The binder covers a patch of its target where exposed strand residues meet several loops and the end of a helix. The target is a nuclear transport factor 2 family protein from a Solirubrobacterales bacterium, and the binder is a minibinder of 63 residues.

Target sequence: MSEENVNAAMTPPERELIANLQRMFDAYNRGDFDLVGEFVDPDVELVTIDRLTELRGVDEFRAWLEPTTVDTVAAELEQFEVAGNNVLVRHFNRGRGLRSGISHEIHFWAVWTFNEAGLVTRCVGFRDDQEANAREAAGLSE

Starting binder sequence: DVVVTISGDPNDPTQLKDFRKAVKEAKKGGATMEDVLEDVSESDDFSPVFIKVFKKIIKEVYS

Here is the predicted structure of the unmutated complex.
Amino acid sequence: MSEENVNAAMTPPERELIANLQRMFDAYNRGDFDLVGEFVDPDVELVTIDRLTELRGVDEFRAWLEPTTVDTVAAELEQFEVAGNNVLVRHFNRGRGLRSGISHEIHFWAVWTFNEAGLVTRCVGFRDDQEANAREAAGLSE
Amino acid sequence: DVVVTISGDPNDPTQLKDFRKAVKEAKKGGATMEDVLEDVSESDDFSPVFIKVFKKIIKEVYS
């Protein structure tokens, strides 16, 4: 029996985890960062896609998501695969530089880990060319 | 209006070509080298490896 068949058929608990992520990013796209912070555990950990930085706690997590000198025009969640309390997501962000006017778009992978209360406890980012690493981190087989 | 597609490979030739074009258009539009450097250096979407490659291109366009 392949894990692919289990991951292709979403159960109600699996859909709930995905819906939580969708609600969190809907809030993000509205600029409601107080609400974004309600989706995460107070001791949430974030490992950024550059692998040089680990962040901890709601305040650092929120700051990572908030706009800086680049306006994120849209944050989209394109693909979902669930393994236990992990959700592998392919993200698509569009942004524009406030000073330069240069627009960019980026795909990346992230593994979102949830506790039993449905709060995010960990997020680990991966570059788009690191899908295999992201899948392994999520507990998925190729 | 050029949109720079950031791939997972910092050396992707298409990405570098598109970024160079975008910098040239920003310069034509009045952006200074510092404007472009600050946006790239302070973006959460760009890792240090990407920033290093992009800075070289920015300096070439403004030289």
């Amino acid at each position: 029996m392949s894990e692919e068949n289990v991951n292709a058929a979403m159960t109600p608990p699996e859909r709930e985890l995905i819906a939580n992520l969708q609600r969190m990013f809907d809030a993000y796209n509205r600029g409601d960062f107080d609400l974004v912070g309600e989706f995460v555990d107070p001791d949430v950990e974030l490992v950024t896609i550059d692998r040089l930085t680990e962040l901890r706690g709601v305040d650092e997590f929120r700051a990572w998501l908030e706009p800086t000198t680049v306006d994120t025009v849209a944050a989209e969640l394109e693909q979902f695969e669930v393994a236990g309390n992990n959700v592998l997501v392919r993200h698509f962000n569009r942004g524009r530089g406030l000073r330069s006017g240069i627009s960019h778009e980026i795909h990346f992978w992230a593994v979102w880990t949830f506790n039993e209360a449905g709060l995010v406890t960990r997020c680990v980012g991966f570059r788009d060319d690191q899908e295999a690493n992201a899948r392994e981190a999520a507990g998925l087989s190729e | 209006d050029v949109v720079v597609t950031i791939s997972g490979d910092p050396n992707d030739p298409t990405q570098l070509k598109d970024f160079r074009k975008a910098v040239k258009e920003a310069k034509k539009g009045g952006a200074t080298m510092e404007d472009v450097l600050e946006d790239v250096s302070e973006s959460d979407d760009f890792s240090p490896v990407f920033i290093k490659v992009f800075k070289k291109i920015i300096k070439e366009v403004y030289s």

On the target, the strand part of this patch includes Asn93, Gly97 and the run from Gly101 to Ile106. Around it lie Leu52, the stretch from Ala63 to Val70, the loop from Leu98 to Ser100, and Arg127 to Asp129. The starting binder meets the patch with its first loop, one face of helices 1 and 2, and the loop leading into helix 3.

Every structure and every outcome here is computed; no binding has been measured. Each candidate is built from the parent, the best design so far, and compared with it.

## Asp9, Asp39, Asp44 and Ser47

What happens when D9H, D39L, D44E and S47D are made together, one in the first loop, one in helix 2 and two in the loop before helix 3?

Result: The set is predicted to be strongly harmful, and the parent stays. In the parent, Asp39 packs on the target's Gly97, Arg99 and Ser100 and hydrogen-bonds along Leu98 to Ser100, while the other three make only slight contact. Leucine cannot make those side-chain hydrogen bonds, which may contribute. The candidate's binding pose is too uncertain to read, so the blame cannot be divided.

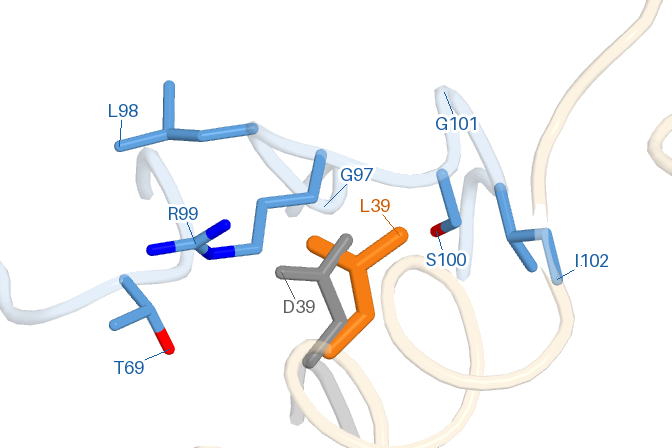
D39L near the target's Thr69 and Gly97 to Ile102, with the old side chain gray, the new one orange, target residues blue, and the variant laid onto the earlier design's pose. Here and below, any dashes link polar atoms that lie close in one sampled model; the text goes by what most predictions agree on, which may be fewer bonds.

## Ala22, Ala26, Glu42 and Pro48

Can helix 1 take A22L and A26G while E42L changes helix 2 and P48S changes the start of helix 3?

Result: Predicted affinity decreases sharply, so the parent is kept. Leu22 still packs on the target's Ile102 and Leu42 on Thr69. Gly26 loses the contact Ala26 had with Ile102, and Ser48 keeps only a trace of Pro48's packing on Leu52. Smaller side chains probably fill these spots less well, but new contacts appear elsewhere, and the contacts do not fully explain so large a drop.

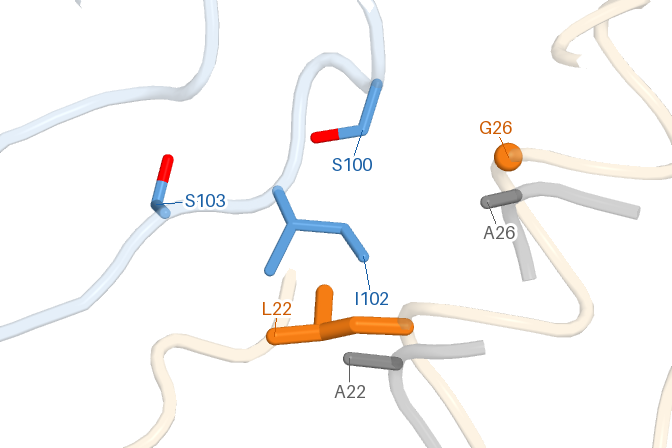
A22L and A26G near the target's Ser100, Ile102 and Ser103.

## Ile6, Gly8, Ala22 and Pro48

How does the parent respond to I6H and G8Y in the first loop, A22V in helix 1 and P48L in helix 3?

Result: This candidate scores far below the parent, which remains in place. Ile6 had packed on the target's His104 and Ile106 and paired with Glu105 backbone to backbone; Gly8 had offered a backbone hydrogen bond to Arg127. Histidine is more polar than isoleucine and may suit the Ile106 side poorly. No reliable pose emerges, so the four substitutions cannot be separated.

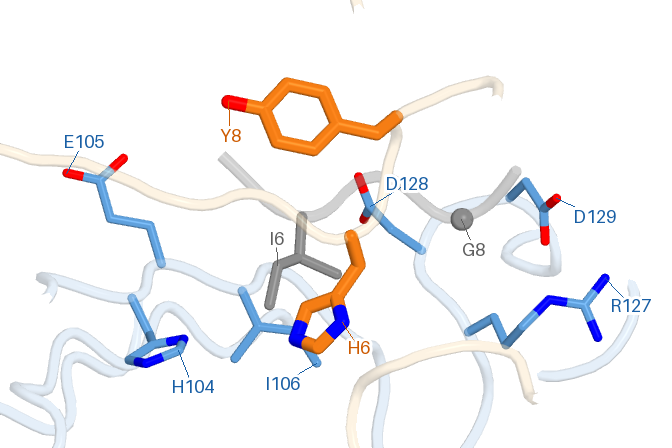
I6H and G8Y near the target's His104, Glu105, Ile106, Arg127, Asp128 and Asp129.

## Pro48 alone

What does P48W do by itself at the start of helix 3?

Result: It is predicted to be harmless, roughly level with the parent, and is not carried forward. Pro48 and Trp48 both pack on the target's Leu52, so the nonpolar contact survives the change in size. Val4 also gains packing on His104 and Asp44 a hydrogen bond to Trp64, yet neither lifts the prediction.

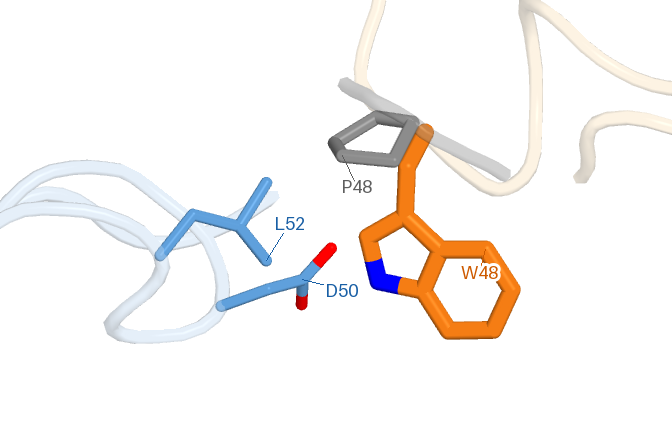
P48W near the target's Asp50 and Leu52.

## Ile6, Ala26, Glu38 and Asp39

Does the binder hold its place when I6Y joins A26V in helix 1 and E38D and D39V in helix 2?

Result: The candidate scores below the parent, which stays. The binder settles in a different pose: Tyr6 now packs on the target's Ile102 and Val26 on His104, while Asp38 and Val39 have no lasting contact. Glu38's salt bridge with Arg99 and Asp39's hydrogen bonds are gone. Valine's nonpolar side chain cannot replace the latter, though the combined changes hide each one's share.

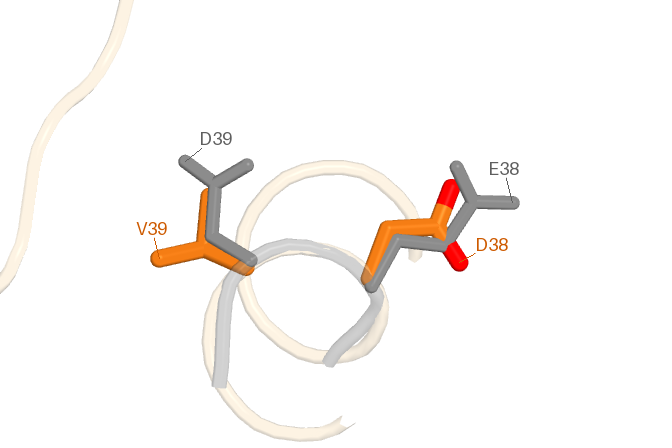
E38D and D39V, with the old binder laid onto the new pose and no target residue close enough to be drawn.

## Val3, Val4, Asp9 and Val36

Can polar and nonpolar swaps be mixed, with V3Q, V4L and D9M in the first loop and V36Q in helix 2?

Result: Together they are predicted to be very harmful, and the parent does not change. Val3 had packed on the target's Ser103, His104 and Glu105, Val4 had paired with that strand through its backbone, and Val36 had packed on Ser100. Glutamine's polarity may cost some of this packing, but the new pose is too doubtful to show which substitution matters.

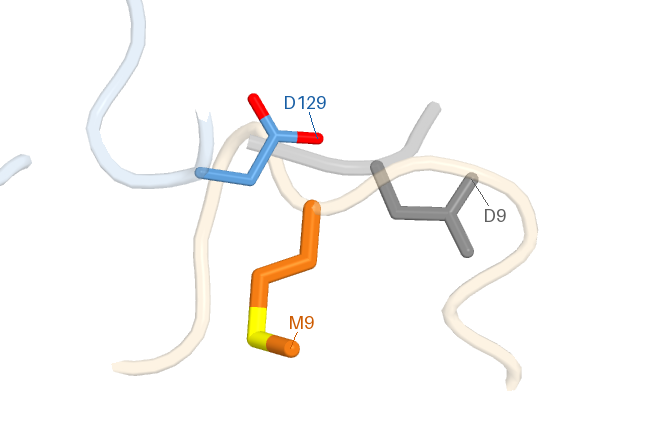
D9M near the target's Asp129, with the variant laid onto the earlier design's pose.

## Val2, Ala26, Asp35 and Glu38

What if charge is redistributed, with V2L in the first loop, A26E in helix 1, and D35N and E38L in helix 2?

Result: The set is predicted to be harmless, about equal to the parent, which is retained. Glu26 packs on the target's Ser100, Gly101 and Ile102, where Ala26 met only Ile102. Asn35 and Leu38 still pack on Arg99, although Glu38's salt bridge is lost. The retained and added packing may offset that lost charge pair.

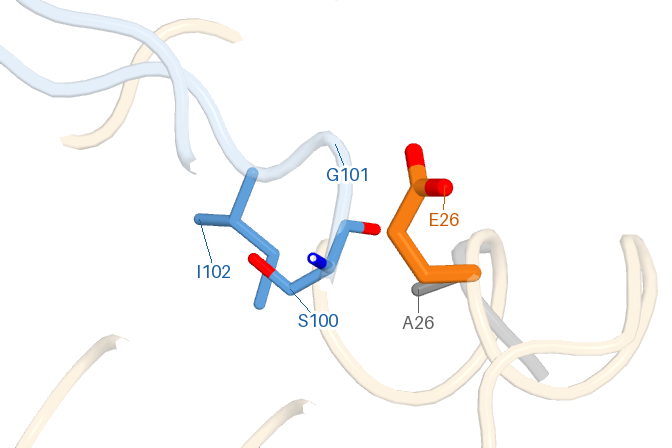
A26E near the target's Ser100, Gly101 and Ile102.

## Val3 alone

How does V3R, a long charged side chain in the first loop, compare with valine?

Result: The candidate ranks about the same as the parent, so the parent stands. Arg3 packs on the same target residues as Val3: Ser103, His104 and Glu105. Much of arginine's side chain is hydrocarbon, which may let it stand in for valine. Extra contacts from the binder's Ser47 and Phe50 bring no predicted gain.

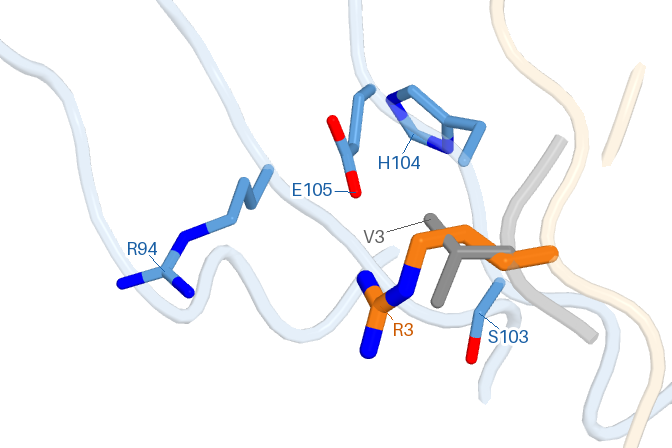
V3R near the target's Arg94, Ser103, His104 and Glu105.

## Ala26, Ala31, Asp39 and Pro48

Would more acid suit the helices, with A26E, A31E in the loop between helices 1 and 2, D39E in helix 2, and P48S in helix 3?

Result: Predicted affinity decreases by a wide margin, and the parent holds. Asp39's hydrogen bonds to the target's Leu98, Arg99 and Ser100 can no longer be confirmed, because the pose is not dependable. Glutamate keeps the charge but is longer, so it may not fit the same place. The other three substitutions could equally be involved.

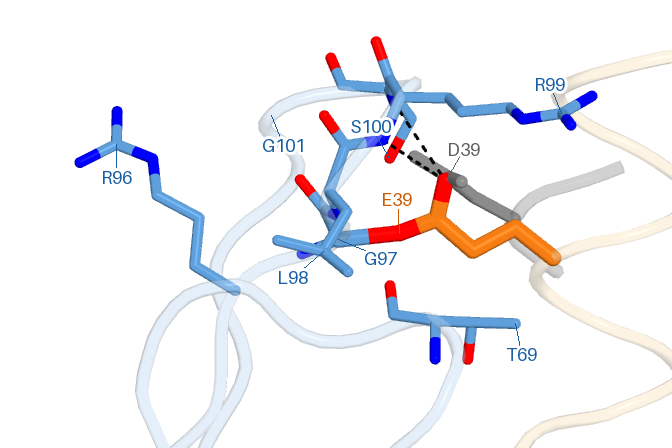
D39E near the target's Thr69 and Arg96 to Gly101.

## Glu38 alone

What does E38W do in helix 2, where a charge gives way to a large aromatic ring?

Result: It is predicted to be harmless, neither above nor below the parent to any clear degree, and it is left behind. Glu38 packs on the target's Arg99 and forms a salt bridge with it. Trp38 gives up the salt bridge but packs on both Thr69 and Arg99, and this wider packing may balance the loss.

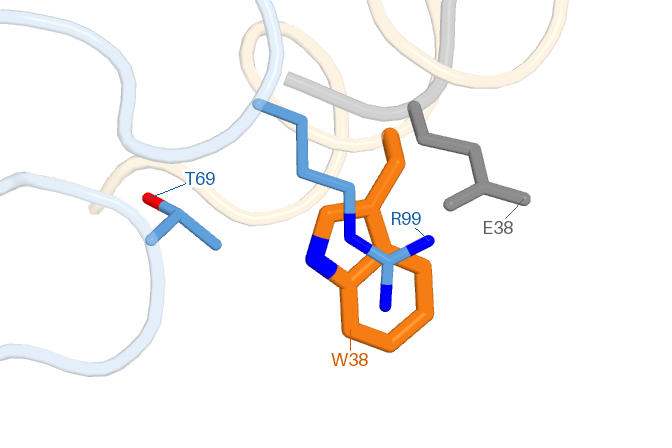
E38W near the target's Thr69 and Arg99.

## Asp44 alone

Asp44 sits in the loop before helix 3. What follows from D44K, which reverses its charge?

Result: This substitution is predicted to be helpful, and the candidate becomes the new parent. Asp44 had scarcely touched the target's Trp64; Lys44 packs on it and hydrogen-bonds to its backbone. Lysine's longer side chain probably makes that reach possible. Asp45 and Ser47 gain contacts nearby as well.

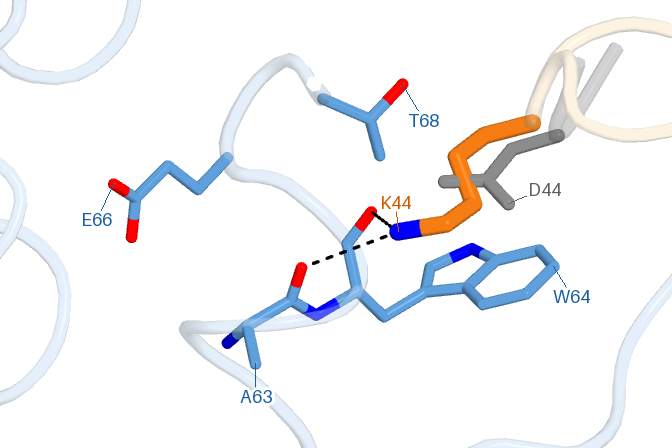
D44K near the target's Ala63, Trp64, Glu66 and Thr68.

## Val2, Val4, Ala26 and Phe46

With Lys44 in place, can the binder absorb V2L and V4M in the first loop, A26Y in helix 1 and F46V before helix 3?

Result: The candidate falls far below the parent, which is unchanged. Val4 had paired with the target's Ser103 and Glu105 through its backbone, Ala26 had packed on Ile102, and Phe46 on His104. Valine lacks phenylalanine's aromatic ring and may cover His104 less well. With no trustworthy pose, that remains one possibility among several.

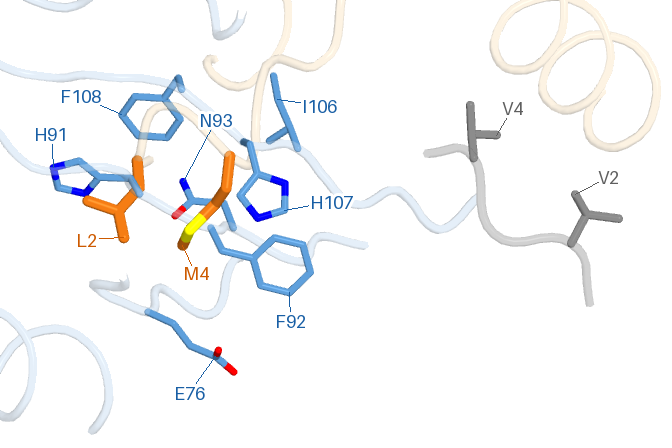
V2L and V4M near the target's Glu76, His91 to Asn93 and Ile106 to Phe108, with the variant laid onto the earlier design's pose.

## Val4, Ser43, Lys44 and Phe46

What becomes of the interface when V4H is combined with S43R, K44V and F46L in the loop before helix 3?

Result: The combination is predicted to be severely harmful, and Lys44 stays in the parent. The pose shifts. Arg43 gains contacts with the target's His104, Glu105 and Ile106, but Val44 loses the hydrogen bond to Trp64, which its nonpolar side chain cannot make. His4 and Leu46 touch the target only lightly, and Val3 and Ile6 lose packing. No single substitution can be blamed.

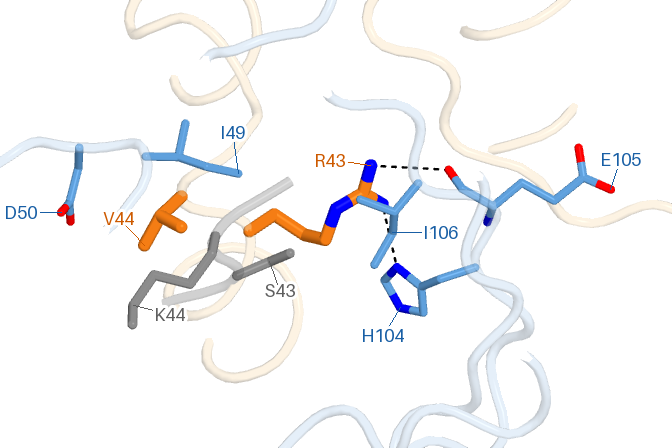
S43R and K44V near the target's Ile49, Asp50, His104, Glu105 and Ile106, with the old binder laid onto the new pose.

## Gly8, Glu38, Glu42 and Ser43

Can G8D in the first loop work alongside E38T and E42G in helix 2 and S43N just after it?

Result: Predicted affinity increases, and all four substitutions pass into the new parent. Asp8 packs on the target's Arg127, Asp128 and Asp129 and hydrogen-bonds to the backbone of the last two, despite the like charges nearby. Thr38 still packs on Arg99 without the salt bridge. Gly42 and Asn43 form backbone hydrogen bonds to Thr69, and Asn43 also bonds to His104. These added polar contacts may explain the gain, but the credit is shared.

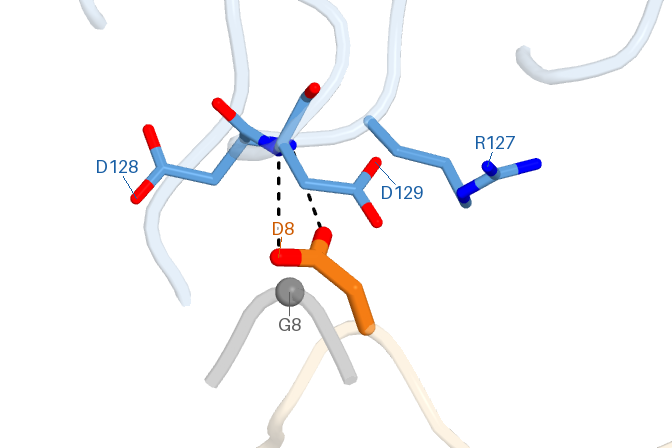
G8D near the target's Arg127, Asp128 and Asp129.

## Val4, Ala22, Ala31 and Ser47

Does extra nonpolar bulk help, with V4L, A22V and A31F, alongside S47A before helix 3?

Result: The set is predicted to be highly harmful, so the parent stays. Leu4 and Val22 keep their predecessors' contacts, Leu4 adds packing on the target's Ile102, and Phe31 packs on Arg99 and Ser100. Meanwhile Ile6 loses His104, Ala26 loses Ile102, and Asp8 loses its bond to Asp128. The added bulk may disturb neighbors, but the contacts leave much of the drop unexplained.

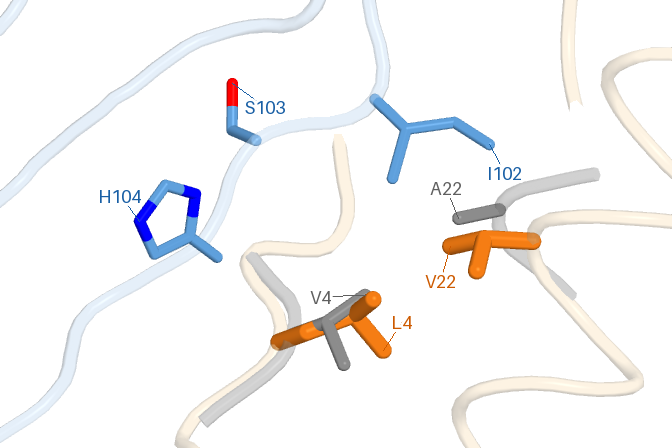
V4L and A22V near the target's Ile102, Ser103 and His104.

## Val2, Val36, Lys44 and Asp45

How do V2K, V36A, K44R and D45I behave as a group spanning the first loop, helix 2 and the loop after it?

Result: The candidate scores below the parent and is set aside. Arg44 repeats all of Lys44's contacts with the target's Ala63, Trp64 and Glu66. Ala36 nearly loses Ser100, as expected of a smaller side chain, and Ile45 swaps hydrogen bonds to Asn93 and His104 for packing on Asn93 and Ile106. Asp39 also loses its salt bridge with Arg99. The cause remains shared.

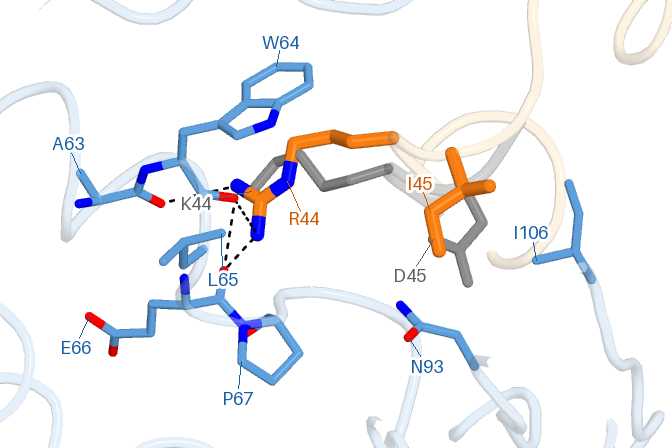
K44R and D45I near the target's Ala63 to Pro67, Asn93 and Ile106.

## Asp39 alone

What does D39L do when it is the only change in helix 2?

Result: It is predicted to be harmful, and Asp39 stays in the parent. Asp39 had hydrogen-bonded to the target's Leu98, Arg99 and Ser100 and formed a salt bridge with Arg99; Leu39 only packs on Ile102. An uncharged, nonpolar side chain cannot replace those polar contacts, the likeliest reason for the decline. Asn43 loses its hydrogen bonds to Thr69 and His104 too.

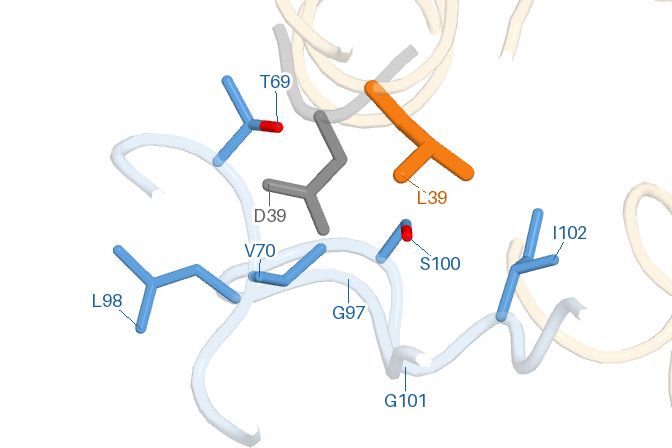
D39L near the target's Thr69, Val70, Gly97, Leu98 and Ser100 to Ile102.

## Asp45 alone

Is a charge needed at position 45, or does D45L serve as well in the loop before helix 3?

Result: The substitution is predicted to be harmless, with no clear change from the parent, which is kept. Leu45 loses the hydrogen bonds to the target's Asn93 and His104 but packs on Asn93, Ile106 and Phe108. Nonpolar packing may compensate for the missing polar contacts.

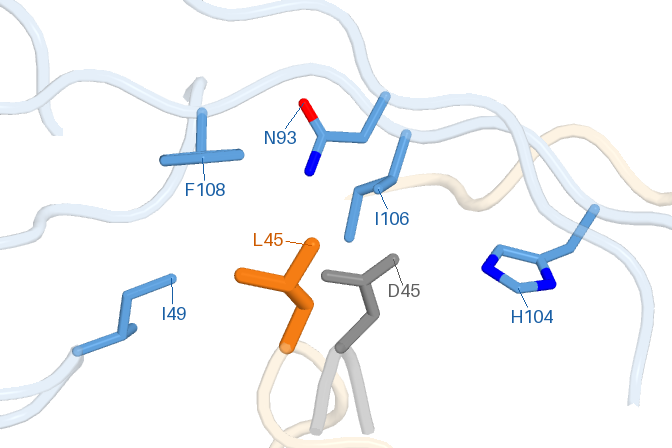
D45L near the target's Ile49, Asn93, His104, Ile106 and Phe108.

## The best design and what the target wants

The overall best is the parent that carries D44K, G8D, E38T, E42G and S43N. It is predicted to be far better than the starting design, with a confidently modelled interface.

Final binder sequence: DVVVTISDDPNDPTQLKDFRKAVKEAKKGGATMEDVLTDVSGNKDFSPVFIKVFKKIIKEVYS

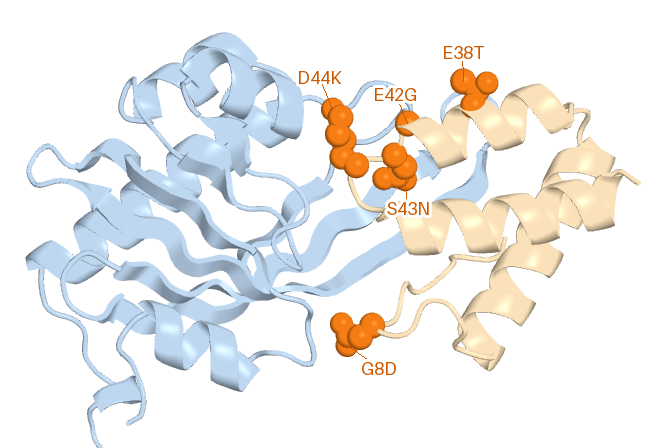
The whole final complex, with the target pale blue, the binder pale orange, and side chains that differ from the start shown as orange spheres.

The predictions favor an acid at position 39, specifically aspartate, facing the target's Leu98 to Ser100. Leucine is harmful there on its own, and sets containing valine or glutamate also fall. At position 44 they favor a long, positively charged side chain that reaches Trp64: lysine helps alone, and arginine keeps its contacts, though within a weaker set.

Asp8, Gly42 and Asn43 add polar contacts around Arg127 to Asp129, Thr69 and His104, but their benefit is known only as a group that includes Thr38. Position 38 itself seems tolerant: tryptophan alone is harmless, so the salt bridge to Arg99 looks dispensable while packing there persists.

Along the strand from Ser103 to Ile106, the first loop supplies backbone pairing and packing. Position 3 accepts valine or arginine. Every set that alters Val4 or Ile6 loses ground, so keeping both is the cautious choice, though neither has been tested alone. The same caution covers Ala22, facing Ile102, and Phe46, facing His104.

Position 48 needs packing on Leu52, which proline or tryptophan provides, and position 45 accepts aspartate or leucine. What the predictions advise against most clearly is giving up Asp39's polar contacts for a nonpolar side chain. They also suggest that extra contacts alone are a poor guide, since several candidates gain them without scoring higher.